Interviewer: The target is a DUF6686 family protein from Nonlabens sp.

Target sequence: MCHRIRIVAKNKQGQLSYCSGCTVYKLTFNNLSLELYPDQLNKLKDYVNTIEIEYWEIKHERMVMKRKIPLPSTQKNLTMMFDKHEIVLLKLLLNQQTVKPMEMLGISDIDYTLFLN

Starting nanobody, numbered sequentially: QVQLVESGGGSVQAGGSLRLSCAASGNVSSIKAVGWFRQAPGKEREGVAALVTGSGSTYYADSVKGRFTVSLDNAKNTVYLQMNSLKPEDTALYYCAAATFIKGLDLVDQENYKYWGQGTQVTVSA

Modelled complex:
Amino acid sequence: MCHRIRIVAKNKQGQLSYCSGCTVYKLTFNNLSLELYPDQLNKLKDYVNTIEIEYWEIKHERMVMKRKIPLPSTQKNLTMMFDKHEIVLLKLLLNQQTVKPMEMLGISDIDYTLFLN
Amino acid sequence: QVQLVESGGGSVQAGGSLRLSCAASGNVSSIKAVGWFRQAPGKEREGVAALVTGSGSTYYADSVKGRFTVSLDNAKNTVYLQMNSLKPEDTALYYCAAATFIKGLDLVDQENYKYWGQGTQVTVSA
Repeated sequence: MCHRIRIVAKNKQGQLSYCSGCTVYKLTFNNLSLELYPDQLNKLKDYVNTIEIEYWEIKHERMVMKRKIPLPSTQKNLTMMFDKHEIVLLKLLLNQQTVKPMEMLGISDIDYTLFLN
Repeated sequence: QVQLVESGGGSVQAGGSLRLSCAASGNVSSIKAVGWFRQAPGKEREGVAALVTGSGSTYYADSVKGRFTVSLDNAKNTVYLQMNSLKPEDTALYYCAAATFIKGLDLVDQENYKYWGQGTQVTVSA
């Protein structure tokens, strides 16, 4: 149970938030919603930061689906597939520091300010 | 293209400590993670600890958490495994391994590791 949530990073495809009461991160990205303990977030971040996008795009170039880049899960029979653009945005969310403070403030603040003007 | 040499194995009484070293050579800049594995006679090789070279993140098997510490000396291209509070069940041949490509989220899973050392024996007597 979480009684206080802070948005850590946000972009057009998802957000990373933190619940201080639960010590759990919540990652939403397109159709995915993951609840991650800090160690699980670190594992995901380490994997995503080391992905060689070109390797996977070449290896899977003949696959019918457009999303060529795998993100494994803890279930052996479940692999989530992403395209190059999605991996870049996911990487930005997981690293928490790739969205400039003005861009983060603009997104959050613009929701209130734009409605007033 | 990556070579790994372990050292620091030996015999010690239960409760004692040892520090293993893994010196890397060759295309060291390609290494994304270094892992420590062990294999006791008649058992499957199991992951013990891992370190991600870029972030410095460390991962441990439950059986060694709080007792073992992995660290990296970039200047020497050497990864260490500090083993404290050793138990007889820690007796095994210890391997250093390097990953240049991470396939899965479990960094102590040997499927991530392409290059392997020859191993160093650790024996813990009661």

Designer: Every structure and binding outcome here is computed, not measured.

Interviewer: The first trial makes S57T in the binder's CDR2 and L105I in its CDR3. Is this variant predicted to strengthen or weaken binding?

Designer: The starting design has no reliable placement, so neither old residue has known partners. The pair is predicted to weaken binding. Both changes add branching near the backbone, but the variant's placement is also uncertain, leaving the cause open.

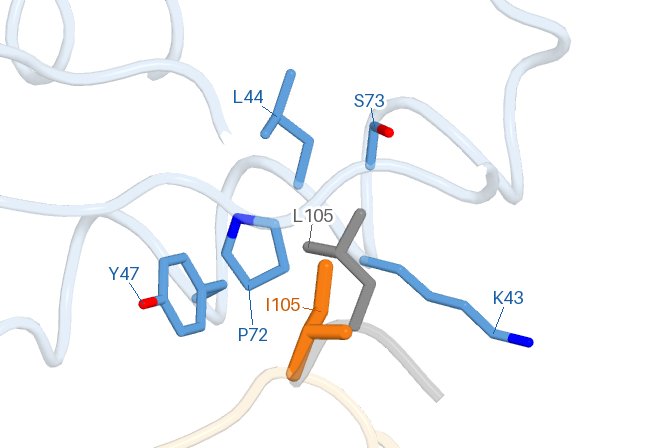
L105I near the target's Lys43, Leu44, Tyr47 and Pro72, with the old side chain gray, the new one orange and target residues blue. Throughout, dashed lines are the polar contacts of just the one model drawn; the text goes by what most predictions agree on, which may be fewer bonds.

Interviewer: How do S55L in CDR2 and K103W in CDR3 change affinity?

Designer: Again I have no trustworthy contacts for the old residues. The changes probably lower it. The extra hydrophobic surface brings no convincing docking, and the starting design remains the baseline.

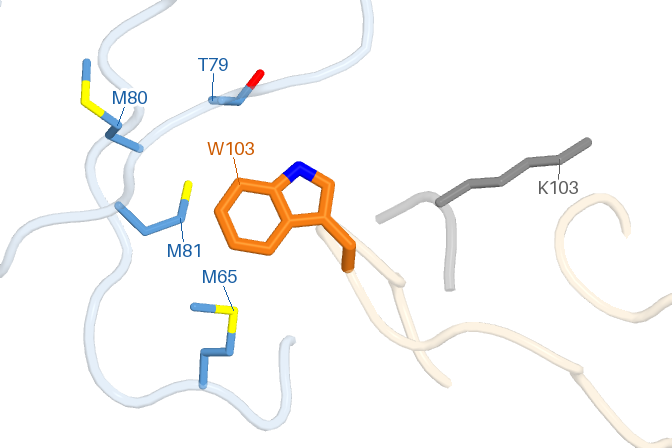
K103W near the target's Met65, Thr79, Met80 and Met81, with the old binder laid onto the new pose.

Interviewer: I'm tempted to drop S55R with S57R, which replaces two CDR2 serines whose partners are unknown. Would that mean missing a better binder?

Designer: No, drop it; predicted binding declines. Arginines can pair with acidic residues, but no dependable complex emerges to show them doing so.

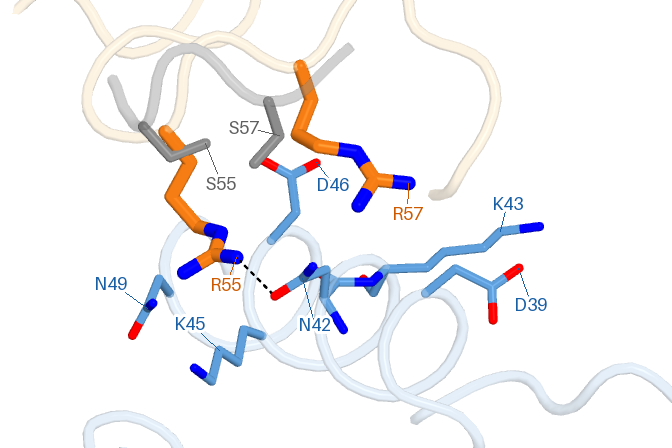
S55R and S57R near the target's Asp39, Asn42, Lys43 and Asp46.

Interviewer: Is S55W alone, at that same CDR2 serine, predicted to strengthen or weaken binding?

Designer: To weaken it. The binder still finds no settled position, so contacts can't explain the decline.

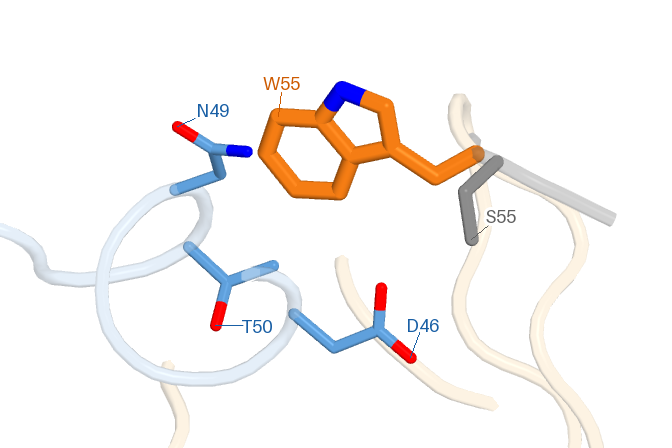
S55W near the target's Asp46, Asn49 and Thr50.

Interviewer: Now S55W comes with F101I in CDR3, neither old residue having established contacts. How does that change affinity?

Designer: It probably raises it, and this becomes the baseline. A credible interface appears. The binder's Trp55 hydrogen-bonds to the target's Asp46 and rests against Asn49 and Thr50, while its Ile101 meets the target's Glu52, Tyr55 and Trp56. Since S55W alone does worse, F101I appears to make the difference. A compact, branched side chain may fit beside those target rings better than phenylalanine does.

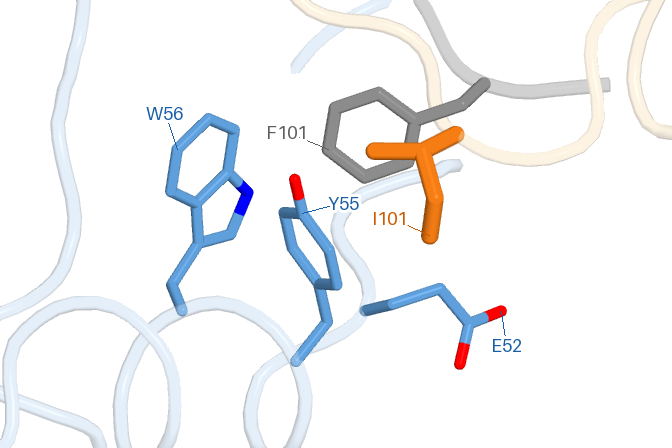
F101I near the target's Glu52, Tyr55 and Trp56.

Interviewer: I'm tempted to drop Y59H with I101L. In CDR2, Tyr59 lies against the target's Lys43 and hydrogen-bonds to Asp46, and the binder's Ile101 has the contacts you just described. Would I miss a better binder?

Designer: No, binding is expected to decline, and the placement becomes uncertain. Histidine has less reach than tyrosine, and leucine branches at a different point from isoleucine. Either could disturb the fit, and this trial can't separate them.

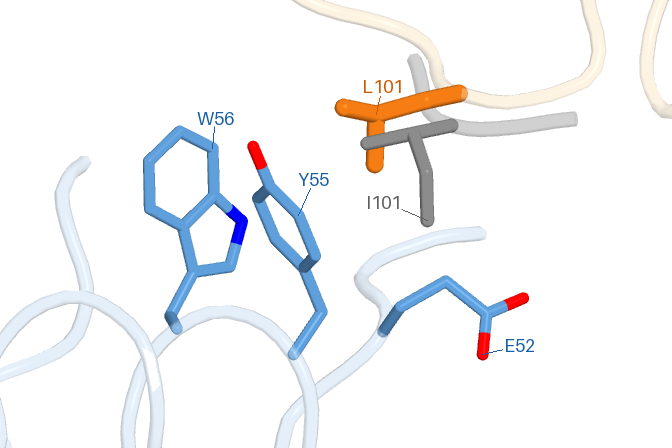
I101L near the target's Glu52, Tyr55 and Trp56.

Interviewer: In CDR3, Gly104 only grazes the target's Tyr47 and Pro72, while Leu105 sits against both. Is G104S with L105M predicted to strengthen or weaken binding?

Designer: To weaken it, with no reliable complex left. Glycine may allow a loop shape that serine resists, or flexible methionine may fill the leucine's place less well. We keep both original residues.

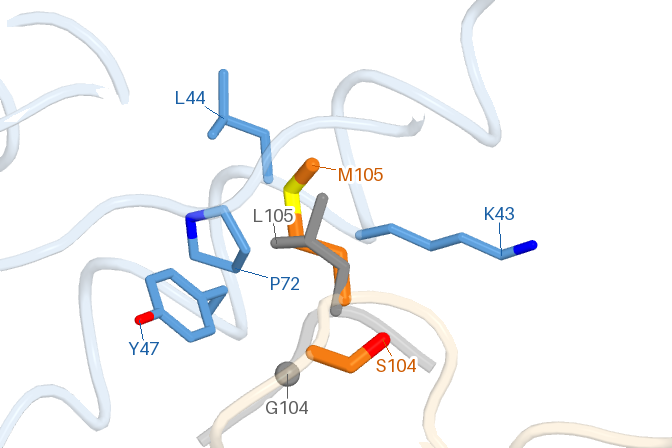
G104S and L105M near the target's Lys43, Leu44, Tyr47 and Pro72.

Interviewer: How do I101M and I102V together change affinity?

Designer: In the baseline's CDR3, Ile101 contacts the target's Glu52, Tyr55 and Trp56, and Ile102 contacts its Tyr47 and Thr50. The pair probably lowers affinity a great deal, and the docking is no longer convincing. One change removes a branch and the other shortens a side chain, but this result alone can't assign the loss.

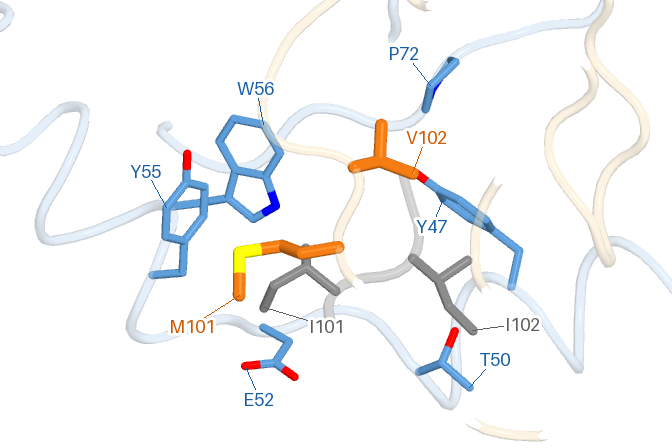
I101M and I102V near the target's Tyr47, Thr50, Glu52, Tyr55 and Trp56.

Interviewer: Y59S replaces the CDR2 tyrosine that touches the target's Lys43 and Asp46. If I drop it, do I miss a better binder?

Designer: No, predicted binding falls sharply, and the binder loses its defined position. Serine keeps a hydroxyl, but it probably can't reach the target's Asp46, and it has no ring to lay along Lys43.

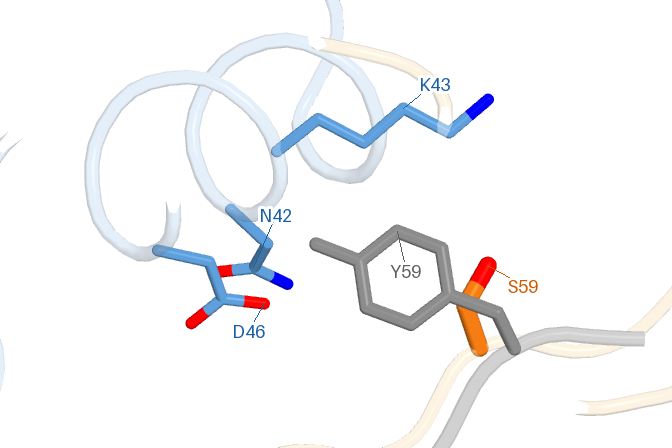
Y59S near the target's Asn42, Lys43 and Asp46.

Interviewer: Is I102V by itself, at the isoleucine touching the target's Tyr47 and Thr50, predicted to strengthen or weaken binding?

Designer: To strengthen it, so it joins the baseline. Val102 keeps the same partners, and the contacts don't explain the gain; perhaps one carbon fewer lets the loop sit more comfortably. This also points to I101M as the likely problem in the earlier pair.

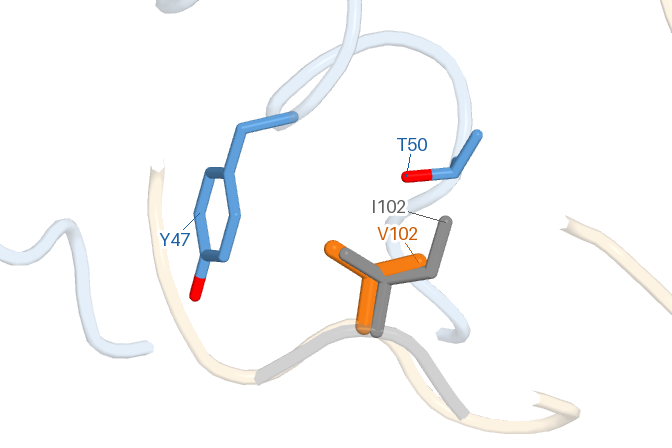
I102V near the target's Tyr47 and Thr50.

Interviewer: How does Y59L change affinity? The binder's tyrosine still leans on the target's Lys43 and hydrogen-bonds to Asp46.

Designer: It probably lowers it greatly, leaving no trustworthy placement. Leucine offers hydrophobic bulk but no side-chain hydrogen bond. Taken with the serine result, that suggests the position needs both the ring and the hydroxyl at its tip.

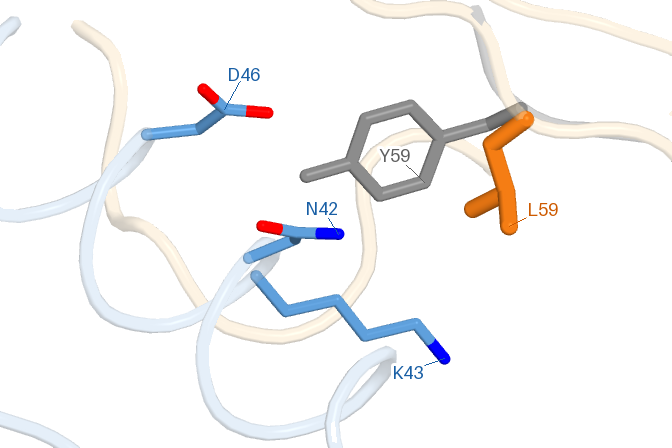
Y59L near the target's Asn42, Lys43 and Asp46, with the variant laid onto the earlier design's pose.

Interviewer: I'm tempted to drop W55S, which restores the original CDR2 serine. Trp55 currently hydrogen-bonds to the target's Asp46 and touches Asn49. Would I miss a better binder?

Designer: Yes, keep it; it is predicted to bind far better and becomes the baseline. Ser55 retains the hydrogen bond to the target's Asp46, though the Asn49 contact goes. The binder's Tyr59 also gains a hydrogen bond to the backbone of the target's Asn42. A small donor probably lets CDR2 settle more snugly. The tryptophan seems to have been carried along by F101I, so a change that arrives in an improved pair is worth checking separately.

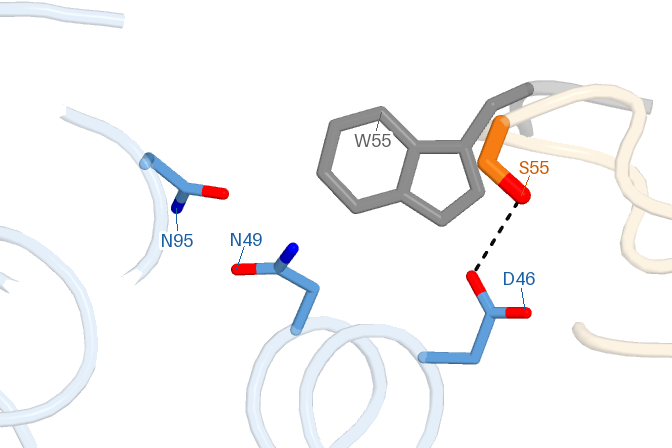
W55S near the target's Asp46, Asn49 and Asn95.

Interviewer: In CDR3, Thr100 just brushes the target's Glu52, and Leu105 rests on its Tyr47 and Pro72. Is T100A with L105I predicted to strengthen or weaken binding?

Designer: To weaken it substantially. Ala100 still brushes the target's Glu52, while Ile105 keeps Tyr47 but trades Pro72 for Lys43. That shift could be costly, or the threonine could be supporting the loop's shape. Neither change is isolated here.

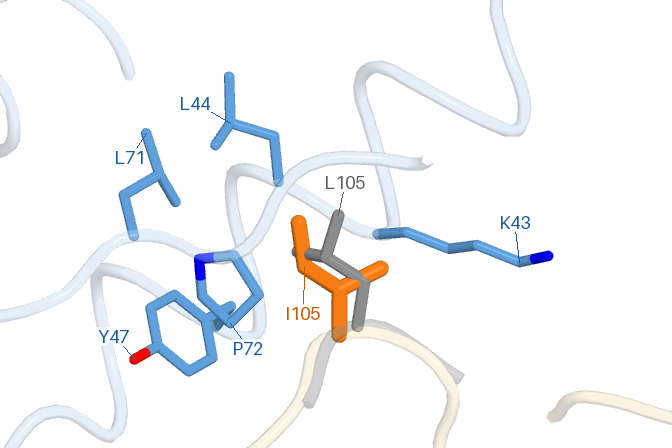
L105I near the target's Lys43, Leu44, Tyr47, Leu71 and Pro72.

Interviewer: How does V102L with L105I change affinity?

Designer: Beforehand, the binder's Val102 touches the target's Tyr47 and Thr50, and its Leu105 touches Tyr47 and Pro72. The pair probably lowers affinity. Leu102 keeps valine's partners, but Ile105 leaves both of its predecessor's for the target's Lys43 and Leu44. Every variant with Ile105 does worse, which suggests leucine's shape suits this spot, although a second change is always present. Extra bulk at binder position 102 may also contribute.

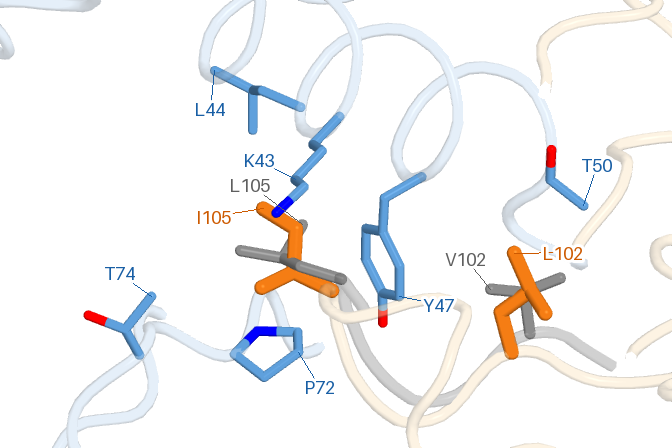
V102L and L105I near the target's Lys43, Leu44, Tyr47, Thr50 and Pro72.

Interviewer: S57Y replaces a CDR2 serine that hydrogen-bonds to the target's Asp46. Would dropping it mean missing a better binder?

Designer: No, drop it; modelled binding declines steeply and the complex becomes uncertain. Tyrosine carries its hydroxyl much farther from the backbone, so it probably overshoots the aspartate and crowds the loop. The residue that suits binder position 59 doesn't suit 57.

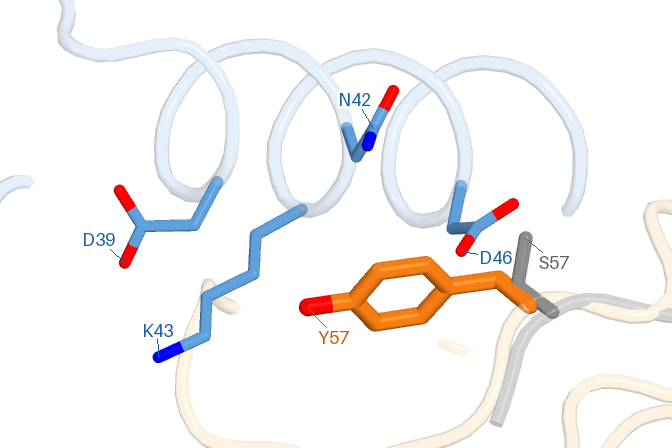
S57Y near the target's Asp39, Asn42, Lys43 and Asp46, with the variant laid onto the earlier design's pose.

Interviewer: Val52, in CDR2, sits against the target's Asp46. Is V52N predicted to strengthen or weaken binding?

Designer: Neither; predicted binding stays about the same, and the baseline keeps valine. Asn52 touches and hydrogen-bonds to the target's Asp46 and Thr50. The binder's Leu105 picks up the target's Leu44, and its Asp106 forms a salt bridge with the target's Lys43. However, the binder's Lys32 loses the target's Thr50, and its Tyr59 loses the backbone bond to Asn42. The gains and losses may simply cancel.

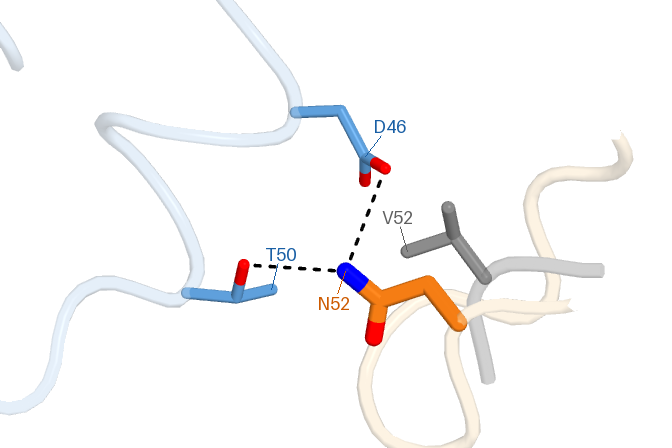
V52N near the target's Asp46 and Thr50.

Interviewer: Which design comes out best overall?

Designer: The one carrying only F101I and I102V, with Ser55 restored. It has a confidently modelled interface and is predicted to bind far better than the start.

Its sequence is: QVQLVESGGGSVQAGGSLRLSCAASGNVSSIKAVGWFRQAPGKEREGVAALVTGSGSTYYADSVKGRFTVSLDNAKNTVYLQMNSLKPEDTALYYCAAATIVKGLDLVDQENYKYWGQGTQVTVSA

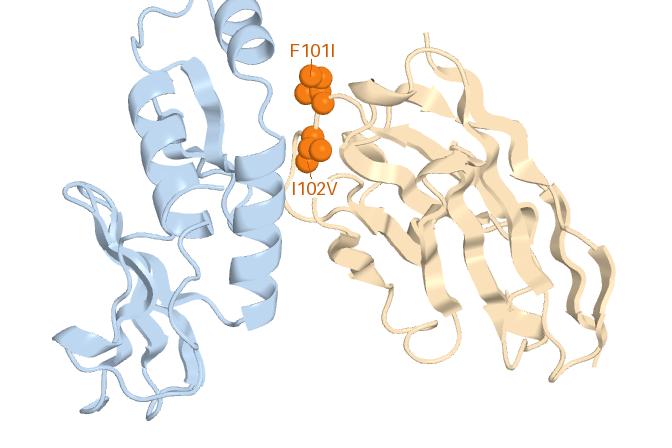
The whole final complex, with the target pale blue, the binder pale orange and the side chains that differ from the start as orange spheres.

Interviewer: So what does this target want from a binder?

Designer: The predictions favor a binder that meets a mostly helical surface with polar groups on one side and compact hydrophobic ones on the other.

The polar side centres on the target's Asp46. The binder's Ser55, Ser57 and Tyr59 hydrogen-bond to it, with Val52 alongside, where asparagine is also tolerated. Positions 55 and 57 favor small hydroxyl side chains. Position 59 favors tyrosine, which also reaches the target's Lys43 and the backbone of Asn42.

In CDR3, the predictions favor Ile101 against the target's Glu52 and Tyr55, Val102 against its Tyr47 and Thr50, and Leu105 against its Tyr47 and Pro72. The binder's Lys103 lies along the target's Trp56, and Lys32 in CDR1 forms a salt bridge with the target's Glu52, though neither lysine's contribution is isolated.

The predictions argue against bulky residues at binder positions 55 and 57, replacing Tyr59, and phenylalanine or methionine at 101. They also advise care in swapping leucine and isoleucine in CDR3, where the exact shape of a side chain seems to matter more than added size.